Client: The target is the G-protein coupled receptors family 2 profile 1 domain-containing protein from Episquamata.

Target sequence: LPYRPARLFEIDLARLRRGFLFFQKSQFSFPSLKQQWEEYRLQCLEYLREAPPLAPEGKFCNRTFDNYVCWPDGIPGTYVNMSCPWYLPTAVPGKVYRFCTLEGTWLLEENSTNPWRNISECMAPDEVSGQQIFSTAA

Starting minibinder: DEEIARLLRRAIRVALALWQIIISSDDPDAESREERRYYRRIYRRQFRQLFQSLMKLADERGDPELLLRALYHYALFRQIQAMARQ

Structure prediction before any mutation:
């Protein structure tokens, strides 16, 4: 993606990069994120194994872990919602959605075998409470 | 693999460009202030598009490592945006 070369970007880029990297280090690391994700994943797998089925005799969408969130069994004809995953330090209040069709199958993404998923509440708005993030960065 | 690395590098470059705009807010020129606002909006949109592309690619590949890297860079981008607010 090109960006306009202008006087806005004549500032010492090496100093800017160093400041950004220090900020990045102080917030969280990728290994720390992966560790939190693994804990979430393990809790999900336990839930998937232990939870009683929604409707043993009826149609329903099957529970699963999709690498992002843990999905319970879904009632046909309904949206299923889950909180934004807690393993992200910038998580916001919000829900992620799937839709369980009347046939008891997860609605698929267009031209895909992957289930449709709406994550916009976890990623939007672009502006999150900055004081909380700043206090962990500083 | 090379496409993934290129997308991640591009996302980082967009985040650094946004960071530069944020820390340059002490420029008193009114035209520069309007220019900063314009590019902030553009880079915010570009980053969202790059992130969405990475998320789709991770889902298509069933690749949790790629998914986590996309989420990691998005979280850093949100932190950069938060620094513009006091």
């Amino acid at each position: 993606l090109p960006y306009r070369p202008a006087r806005l970007f004549e500032i010492d880029l090496a100093r800017l990069r160093r400041g950004f990297l220090f900020f990045q280090k102080s917030q969280f690391s990728f290994p720390s994120l992966k560790q939190q994700w693994e804990e979430y994943r393990l809790q999900c797998l336990e839930y998937l194994r232990e939870a009683p089925p929604l409707a043993p005799e009826g149609k329903f969408c099957n529970r699963t872990f999709d690498n992002y969130v843990c999905w319970p069994d879904g009632i046909p004809g309904t949206y299923v919602n889950m909180s934004c995953p807690w393993y992200l330090p910038t998580a916001v209040p919000g829900k992620v959605y799937r839709f369980c069709t009347l046939e008891g199958t997860w609605l698929l993404e267009e031209n895909s075998t992957n289930p449709w998923r709406n994550i916009s509440e976890c990623m939007a708005p672009d502006e999150v409470s900055g004081q909380q993030i700043f206090s962990t960065a500083a | 693999d090379e496409e993934i690395a290129r997308l991640l590098r591009r996302a980082i470059r967009v985040a650094l460009a946004l960071w530069q705009i944020i820390i340059s807010s002490d420029d008193p020129d009114a035209e520069s202030r309007e220019e900063r606002r314009y590019y902030r909006r553009i880079y915010r949109r570009q980053f969202r598009q790059l992130f969405q592309s990475l998320m789709k690619l991770a889902d298509e590949r069933g690749d949790p490592e790629l998914l986590l890297r996309a989420l990691y860079h998005y979280a850093l981008f949100r932190q950069i945006q938060a620094m513009a607010r006091q």

Consultant: All the structures and binding effects we discuss are predictions, not measurements.

Client: The first mutant is Glu65Gln, Leu67Arg and Arg85Trp, in binder helix 3. Glu65 touches target Phe30 and salt-bridges Lys34, Leu67 rests against target Asn67 and Tyr68, and Arg85 grazes target Glu127. Does binding get worse or better?

Consultant: Far worse, the predictions say, so the start remains our working design. The mutant cannot be placed reliably. Forcing a charge into the leucine's space and losing the salt bridge may both hurt.

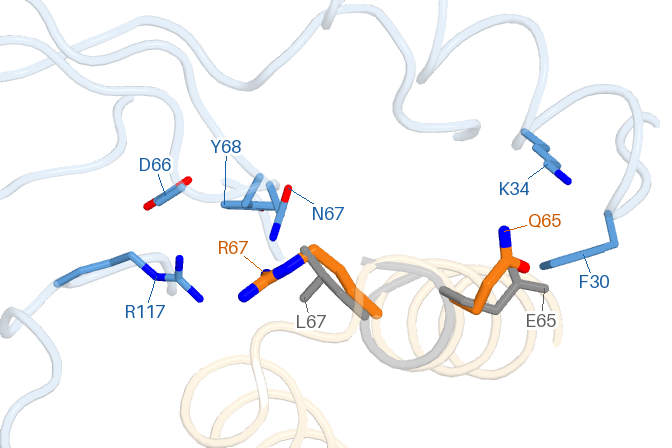
Leu67Arg and Glu65Gln, with old side chains gray, new ones orange, and target residues including Phe30, Lys34, Asn67 and Tyr68 blue. Only one of the repeated predictions is pictured each time, with dashes for its possible hydrogen bonds; some don't hold up in repeat predictions, and the text doesn't count them.

Client: Binder Arg44 in helix 2 skims target Asp126 and Glu127, and Arg69 in helix 3 contacts target Phe30. Does Arg44Ile with Arg69Gln gain affinity?

Consultant: No, predicted affinity is about unchanged, and neither is kept. Ile44 brushes target Pro125 and Asp126, while Gln69 still meets Phe30, suggesting that contact needs no charge.

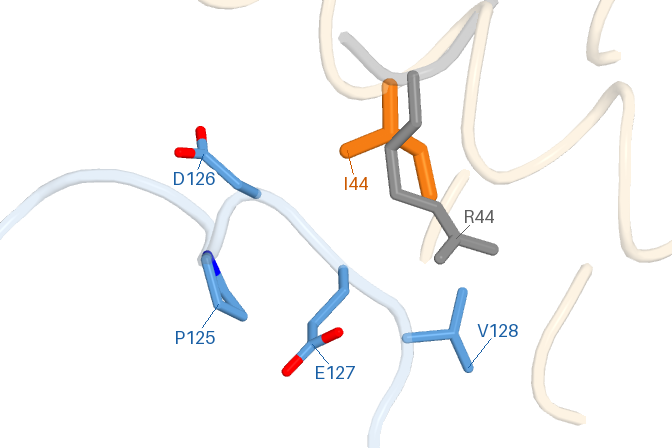
Arg44Ile beside target Pro125, Asp126 and Glu127.

Client: Binder Arg10 in helix 1 has no lasting target contact, and Glu35 in helix 2 touches target Leu8. Should I expect Arg10Leu with Glu35Gln to leave binding intact, or change it?

Consultant: Expect it to stay intact; neither is adopted. Neither new residue holds a contact, and binder Leu76 and Gln79 leave target Phe28, apparently at little cost.

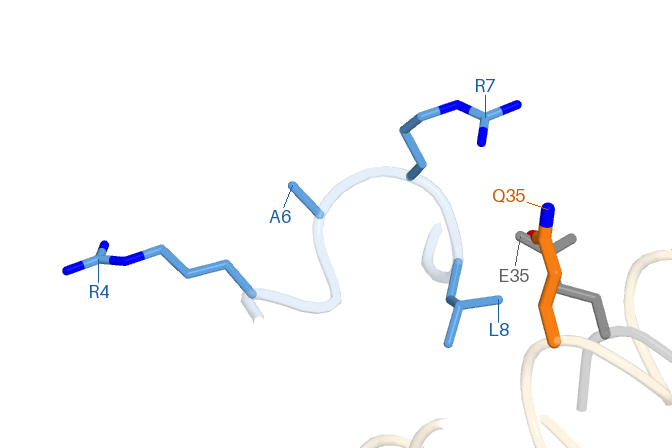
Glu35Gln near target Arg4, Arg7 and Leu8.

Client: Take Leu50Ile, Met55Val and Tyr74Phe. In helix 2, Leu50 has no regular target partner and Met55 grazes target Arg117 and Ile119. In helix 3, Tyr74 lies against target Met123 and hydrogen-bonds its backbone. Worse or better?

Consultant: Most likely neither, by prediction, so the working design stands. Ile50 makes no contact and Val55 skims target Arg117. Phe74 still touches Met123 but lacks the bonding hydroxyl, which seems dispensable here.

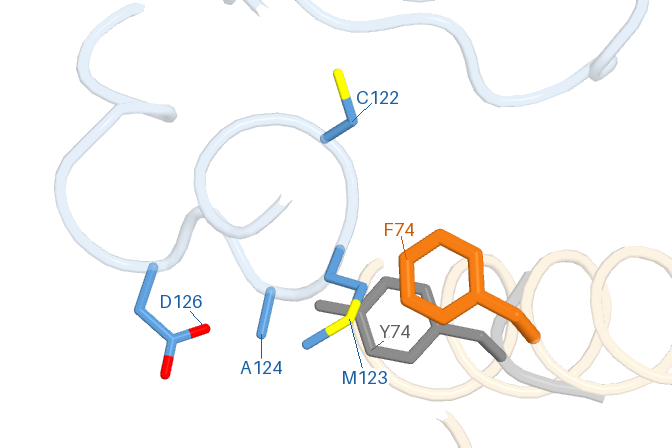
Tyr74Phe beside target Cys122, Met123 and Ala124.

Client: Is Leu50Trp with Arg69Leu a gain-of-affinity pair? Of the old residues, only Arg69 engages the target, at Phe30.

Consultant: No, computed affinity is similar, and both are dropped. Trp50 finds no partner and Leu69 keeps Phe30. The binder shifts, gaining contacts through helices 1 and 2 while losing some late in helix 3, perhaps an even trade.

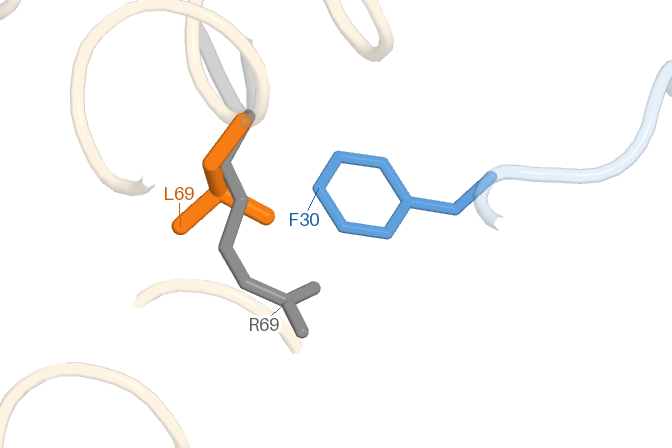
Arg69Leu beside target Phe30.

Client: Next come Asp29Gly, Glu65Arg and Gln79Met. Loop residue Asp29 grazes target Arg7, and Glu65 meets target Phe30 and Lys34. Gln79 in helix 3 touches target Phe23 and Phe28 and hydrogen-bonds Gln27. Should binding hold or change?

Consultant: It is predicted to change for the worse, so none is kept. Gly29 and Arg65 hold no contacts. Met79 lies among target Phe23, Phe28 and Phe134, without the hydrogen bond. That loss could matter, as could reversing the charge facing target Lys34.

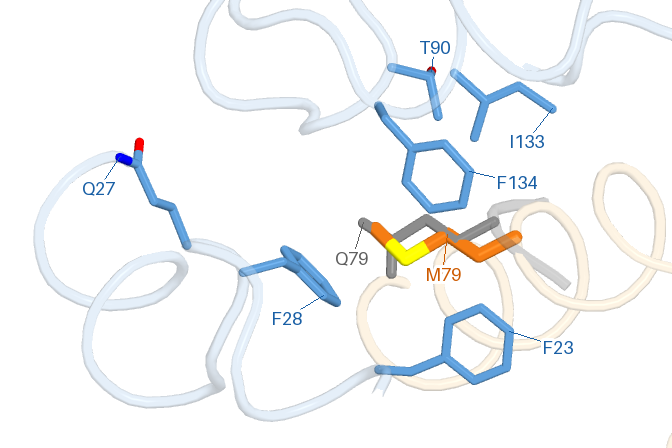
Gln79Met among target Phe23, Gln27, Phe28 and Phe134.

Client: In helix 3, Leu68 nestles against target Phe30, Lys34 and Trp37, and Tyr72 against target Phe28, Ser29, Phe30 and Leu33. Is binding worse or better with Leu68Thr and Tyr72Arg?

Consultant: Far worse in the model, with no trustworthy bound arrangement, and both are discarded. A smaller polar residue and a charged one probably suit this largely hydrophobic patch poorly, though their effects cannot be separated.

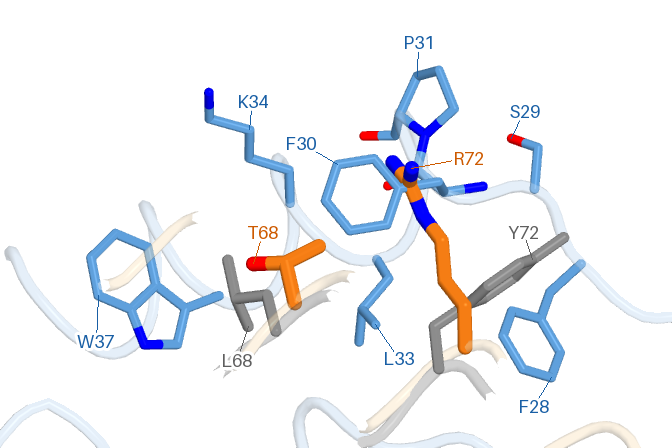
Tyr72Arg and Leu68Thr, laid onto the earlier design's pose, near target Phe28, Phe30, Leu33 and Trp37.

Client: Does Arg10Lys with Tyr72His raise affinity? That alters the contact-free Arg10 and the same tyrosine.

Consultant: No, expected affinity stays about level, and neither carries forward. Lys10 remains free, and His72 keeps the tyrosine's partners, so a smaller ring seems sufficient.

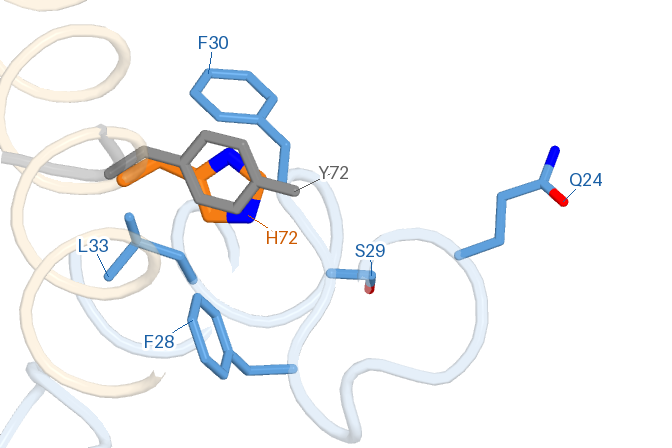
Tyr72His beside target Phe28, Ser29, Phe30 and Leu33.

Client: Trp19 in helix 1 covers target Leu16 and Gly19, and Met83 in helix 3 touches target Phe23. Should Trp19Asn with Met83Arg leave binding intact?

Consultant: Yes, roughly intact as modelled, and the working design stays. Asn19 only brushes Gly19, but Arg83 hydrogen-bonds target Ser26, which may offset losing the large ring.

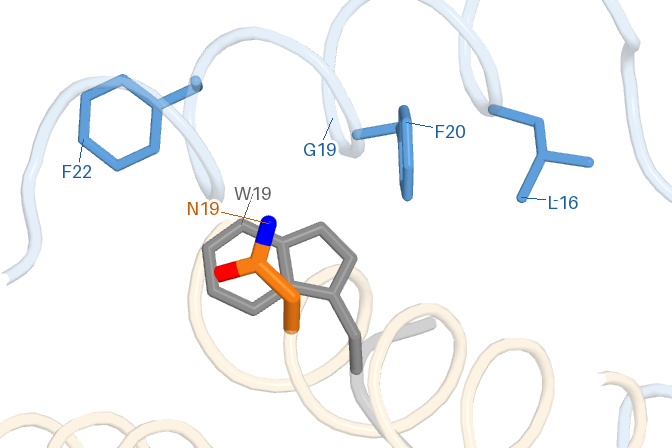
Trp19Asn near target Leu16, Gly19 and Phe20.

Client: Ala82 and Gln86, at the binder's C-terminal end, lack stable target contacts. Do Ala82Thr and Gln86Phe make binding worse or better?

Consultant: Most likely neither, according to the prediction, and they are set aside. The binder repositions, but neither new side chain engages the target.

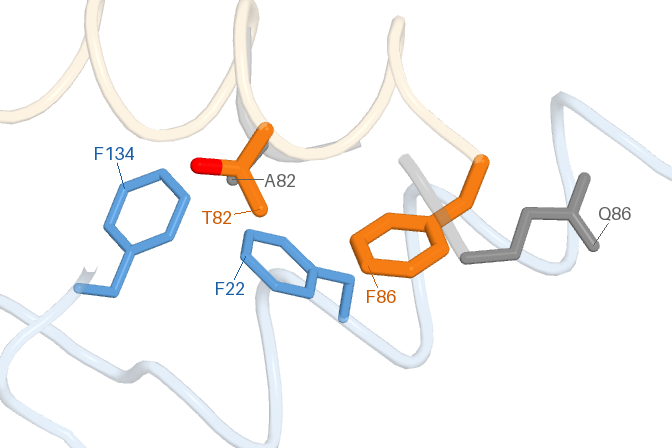
Ala82Thr and Gln86Phe, with the old binder laid onto the new pose, near target Phe22 and Phe134.

Client: Now Gln20Glu, Glu60Trp and Leu71Tyr, one per helix. Gln20 hydrogen-bonds the backbone of target Leu8 and touches Phe9 and Leu16. Glu60 skims target Asn114, and Leu71 sits against target Tyr68 and Leu88. Is this an affinity gain?

Consultant: No, predicted affinity falls, so none is retained. In a shifted pose, Glu20 swaps its partners for a salt bridge with target Arg15, and Trp60 still skims Asn114. Tyr71 keeps its neighbours and hydrogen-bonds Tyr68, yet binder Gln79, Ile80 and Met83 lose earlier contacts. Its bulk may displace helix 3, but position 20 could also be responsible.

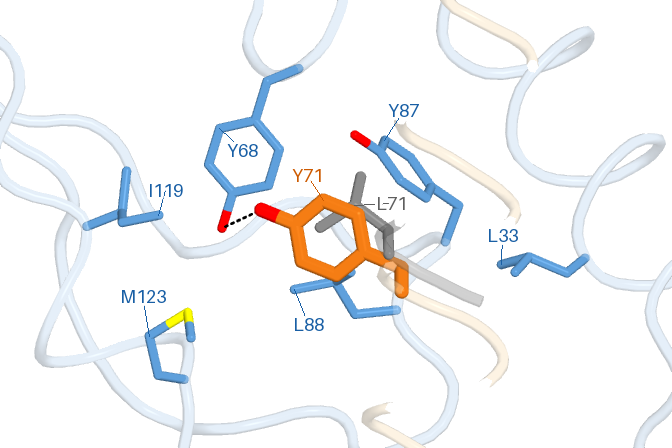
Leu71Tyr among target Leu33, Tyr68 and Leu88.

Client: In binder helix 1, Arg13 has no persistent target contact and Leu16 leans on target Phe20. Should Arg13Glu with Leu16Glu preserve binding or change it?

Consultant: Change it for the better, the model says, and this becomes the working design. Glu16 keeps Phe20 and adds a salt bridge to target Arg17. The pose shifts, bringing binder Ile21 and Tyr43 onto target Tyr3. The bridge is a plausible cause, though Glu13, without direct contact, might help electrostatically.

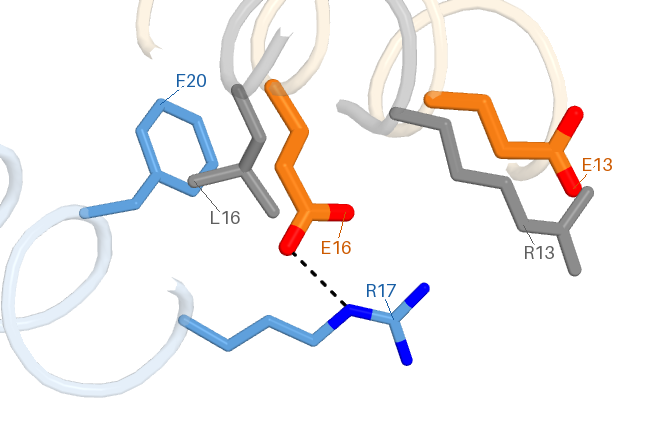
Leu16Glu and Arg13Glu with target Arg17 and Phe20.

Client: From there, consider Glu16Lys, Tyr39Trp and Glu60Arg. Glu16 holds target Arg17 and Phe20, Tyr39 in helix 2 now touches target Tyr3, and Glu60 grazes target Asn114. Worse or better?

Consultant: Worse, by prediction, so the working design is unchanged. Lys16 loses both partners, Trp39 touches target Pro2 and Tyr3, and Arg60 still grazes Asn114. The binder moves, taking its Trp19 off target Phe20 and Phe23. Repulsion between Lys16 and target Arg17 probably contributes.

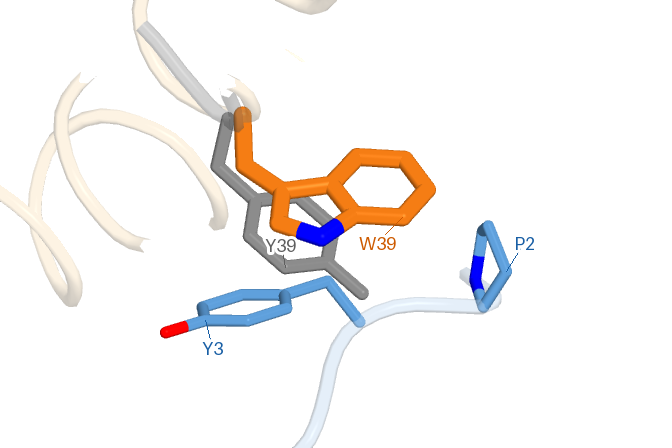
Tyr39Trp beside target Pro2 and Tyr3.

Client: Do Arg10Lys, Asp59Glu and Leu71Arg improve affinity? Arg10 is unengaged, Asp59 in helix 2 salt-bridges target Arg117, and Leu71 contacts target Tyr68 and Leu88.

Consultant: No, computed affinity drops sharply, and all are rejected. No dependable complex emerges. Lys10 is tolerated in an earlier mutant, so I suspect the charge at hydrophobic position 71, although lengthening Asp59 may also hurt.

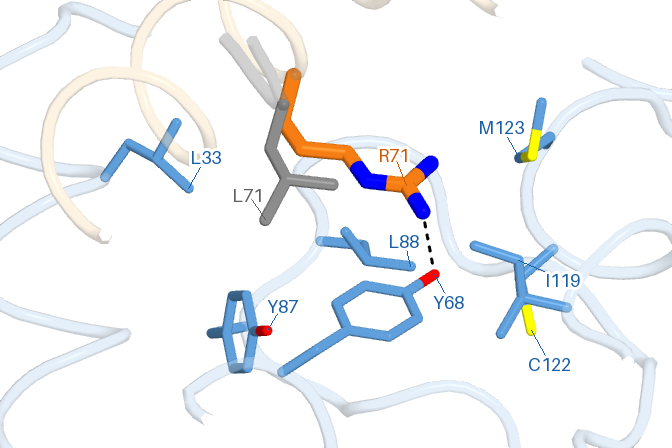
Leu71Arg among target Tyr68, Tyr87 and Leu88.

Client: Tyr43 in helix 2 rests on target Tyr3 and hydrogen-bonds the backbone there and at Leu1. Glu60 brushes target Asn114, and loop residue Gly62 brushes target Asn67. Should Tyr43Ala, Glu60Lys and Gly62Gln alter binding?

Consultant: Expect a change for the worse; none goes forward. Ala43 loses contact, while Lys60 and Gln62 touch only lightly. The binder shifts, breaking its Glu16 bridge to target Arg17. The tyrosine may anchor the target's N-terminal stretch.

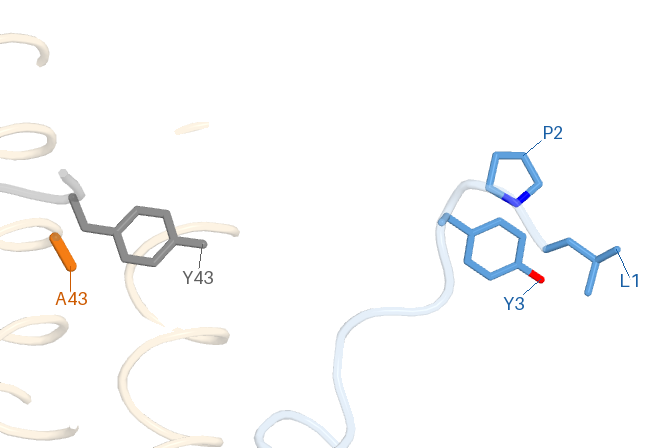
Tyr43Ala near target Leu1, Pro2 and Tyr3.

Client: What about Arg10Glu, Ser24Thr and Tyr74Gln? Arg10 has no target partner, Ser24 in helix 1 touches target Pro5, and Tyr74 now meets target Met123 without a hydrogen bond. Is binding worse or better?

Consultant: Better, the predictions indicate, and all three join the working design. Glu10 stays free, Thr24 grazes target Tyr3, Pro5 and Ile11, and Gln74 hydrogen-bonds the Met123 backbone. That bond may help, but the Tyr74Phe mutant loses a similar one without apparent cost, so the contacts do not fully explain the gain.

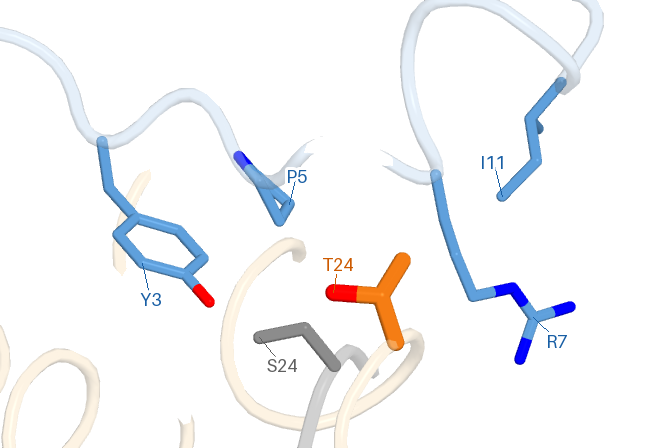
Ser24Thr near target Tyr3, Pro5, Arg7 and Ile11.

Client: Which design comes out best overall?

Consultant: This last one, predicted to bind far better than the start. It carries Arg10Glu, Arg13Glu, Leu16Glu, Ser24Thr and Tyr74Gln.

Final sequence: DEEIARLLREAIEVAEALWQIIITSDDPDAESREERRYYRRIYRRQFRQLFQSLMKLADERGDPELLLRALYHQALFRQIQAMARQ

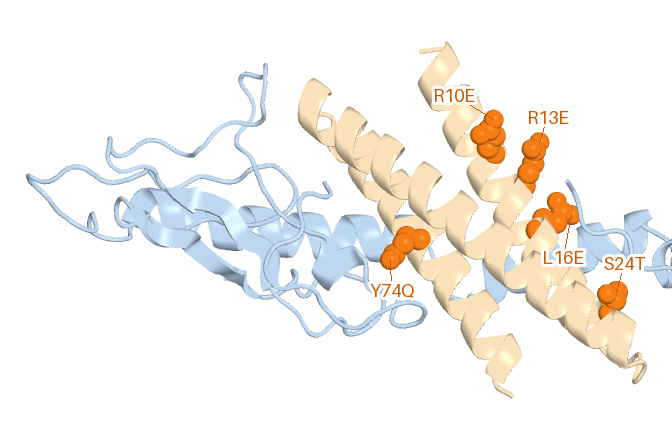
The whole final complex, target pale blue and binder pale orange, with side chains that differ from the start as orange spheres.

Client: So what does this target want from a binder?

Consultant: The predictions favor a hydrophobic face on binder helix 3: leucines at 67, 68 and 71 and a ring at 72, covering target Phe28, Phe30, Trp37, Tyr68 and Leu88. Around it, they favor acids at binder 16 and 65, facing target Arg17 and Lys34, and hydrogen bonds from binder Tyr43, Gln74 and Gln79 to the target's N-terminal backbone, Met123 backbone and Gln27, respectively. Binder positions 10, 50 and 69 tolerate varied side chains.

They disfavor mutants with arginine at binder 67, 71 or 72, threonine at 68, tyrosine at 71, positive charge at 16 or 65, or alanine at 43. Since every mutant combines mutations, each of these preferences is an inference.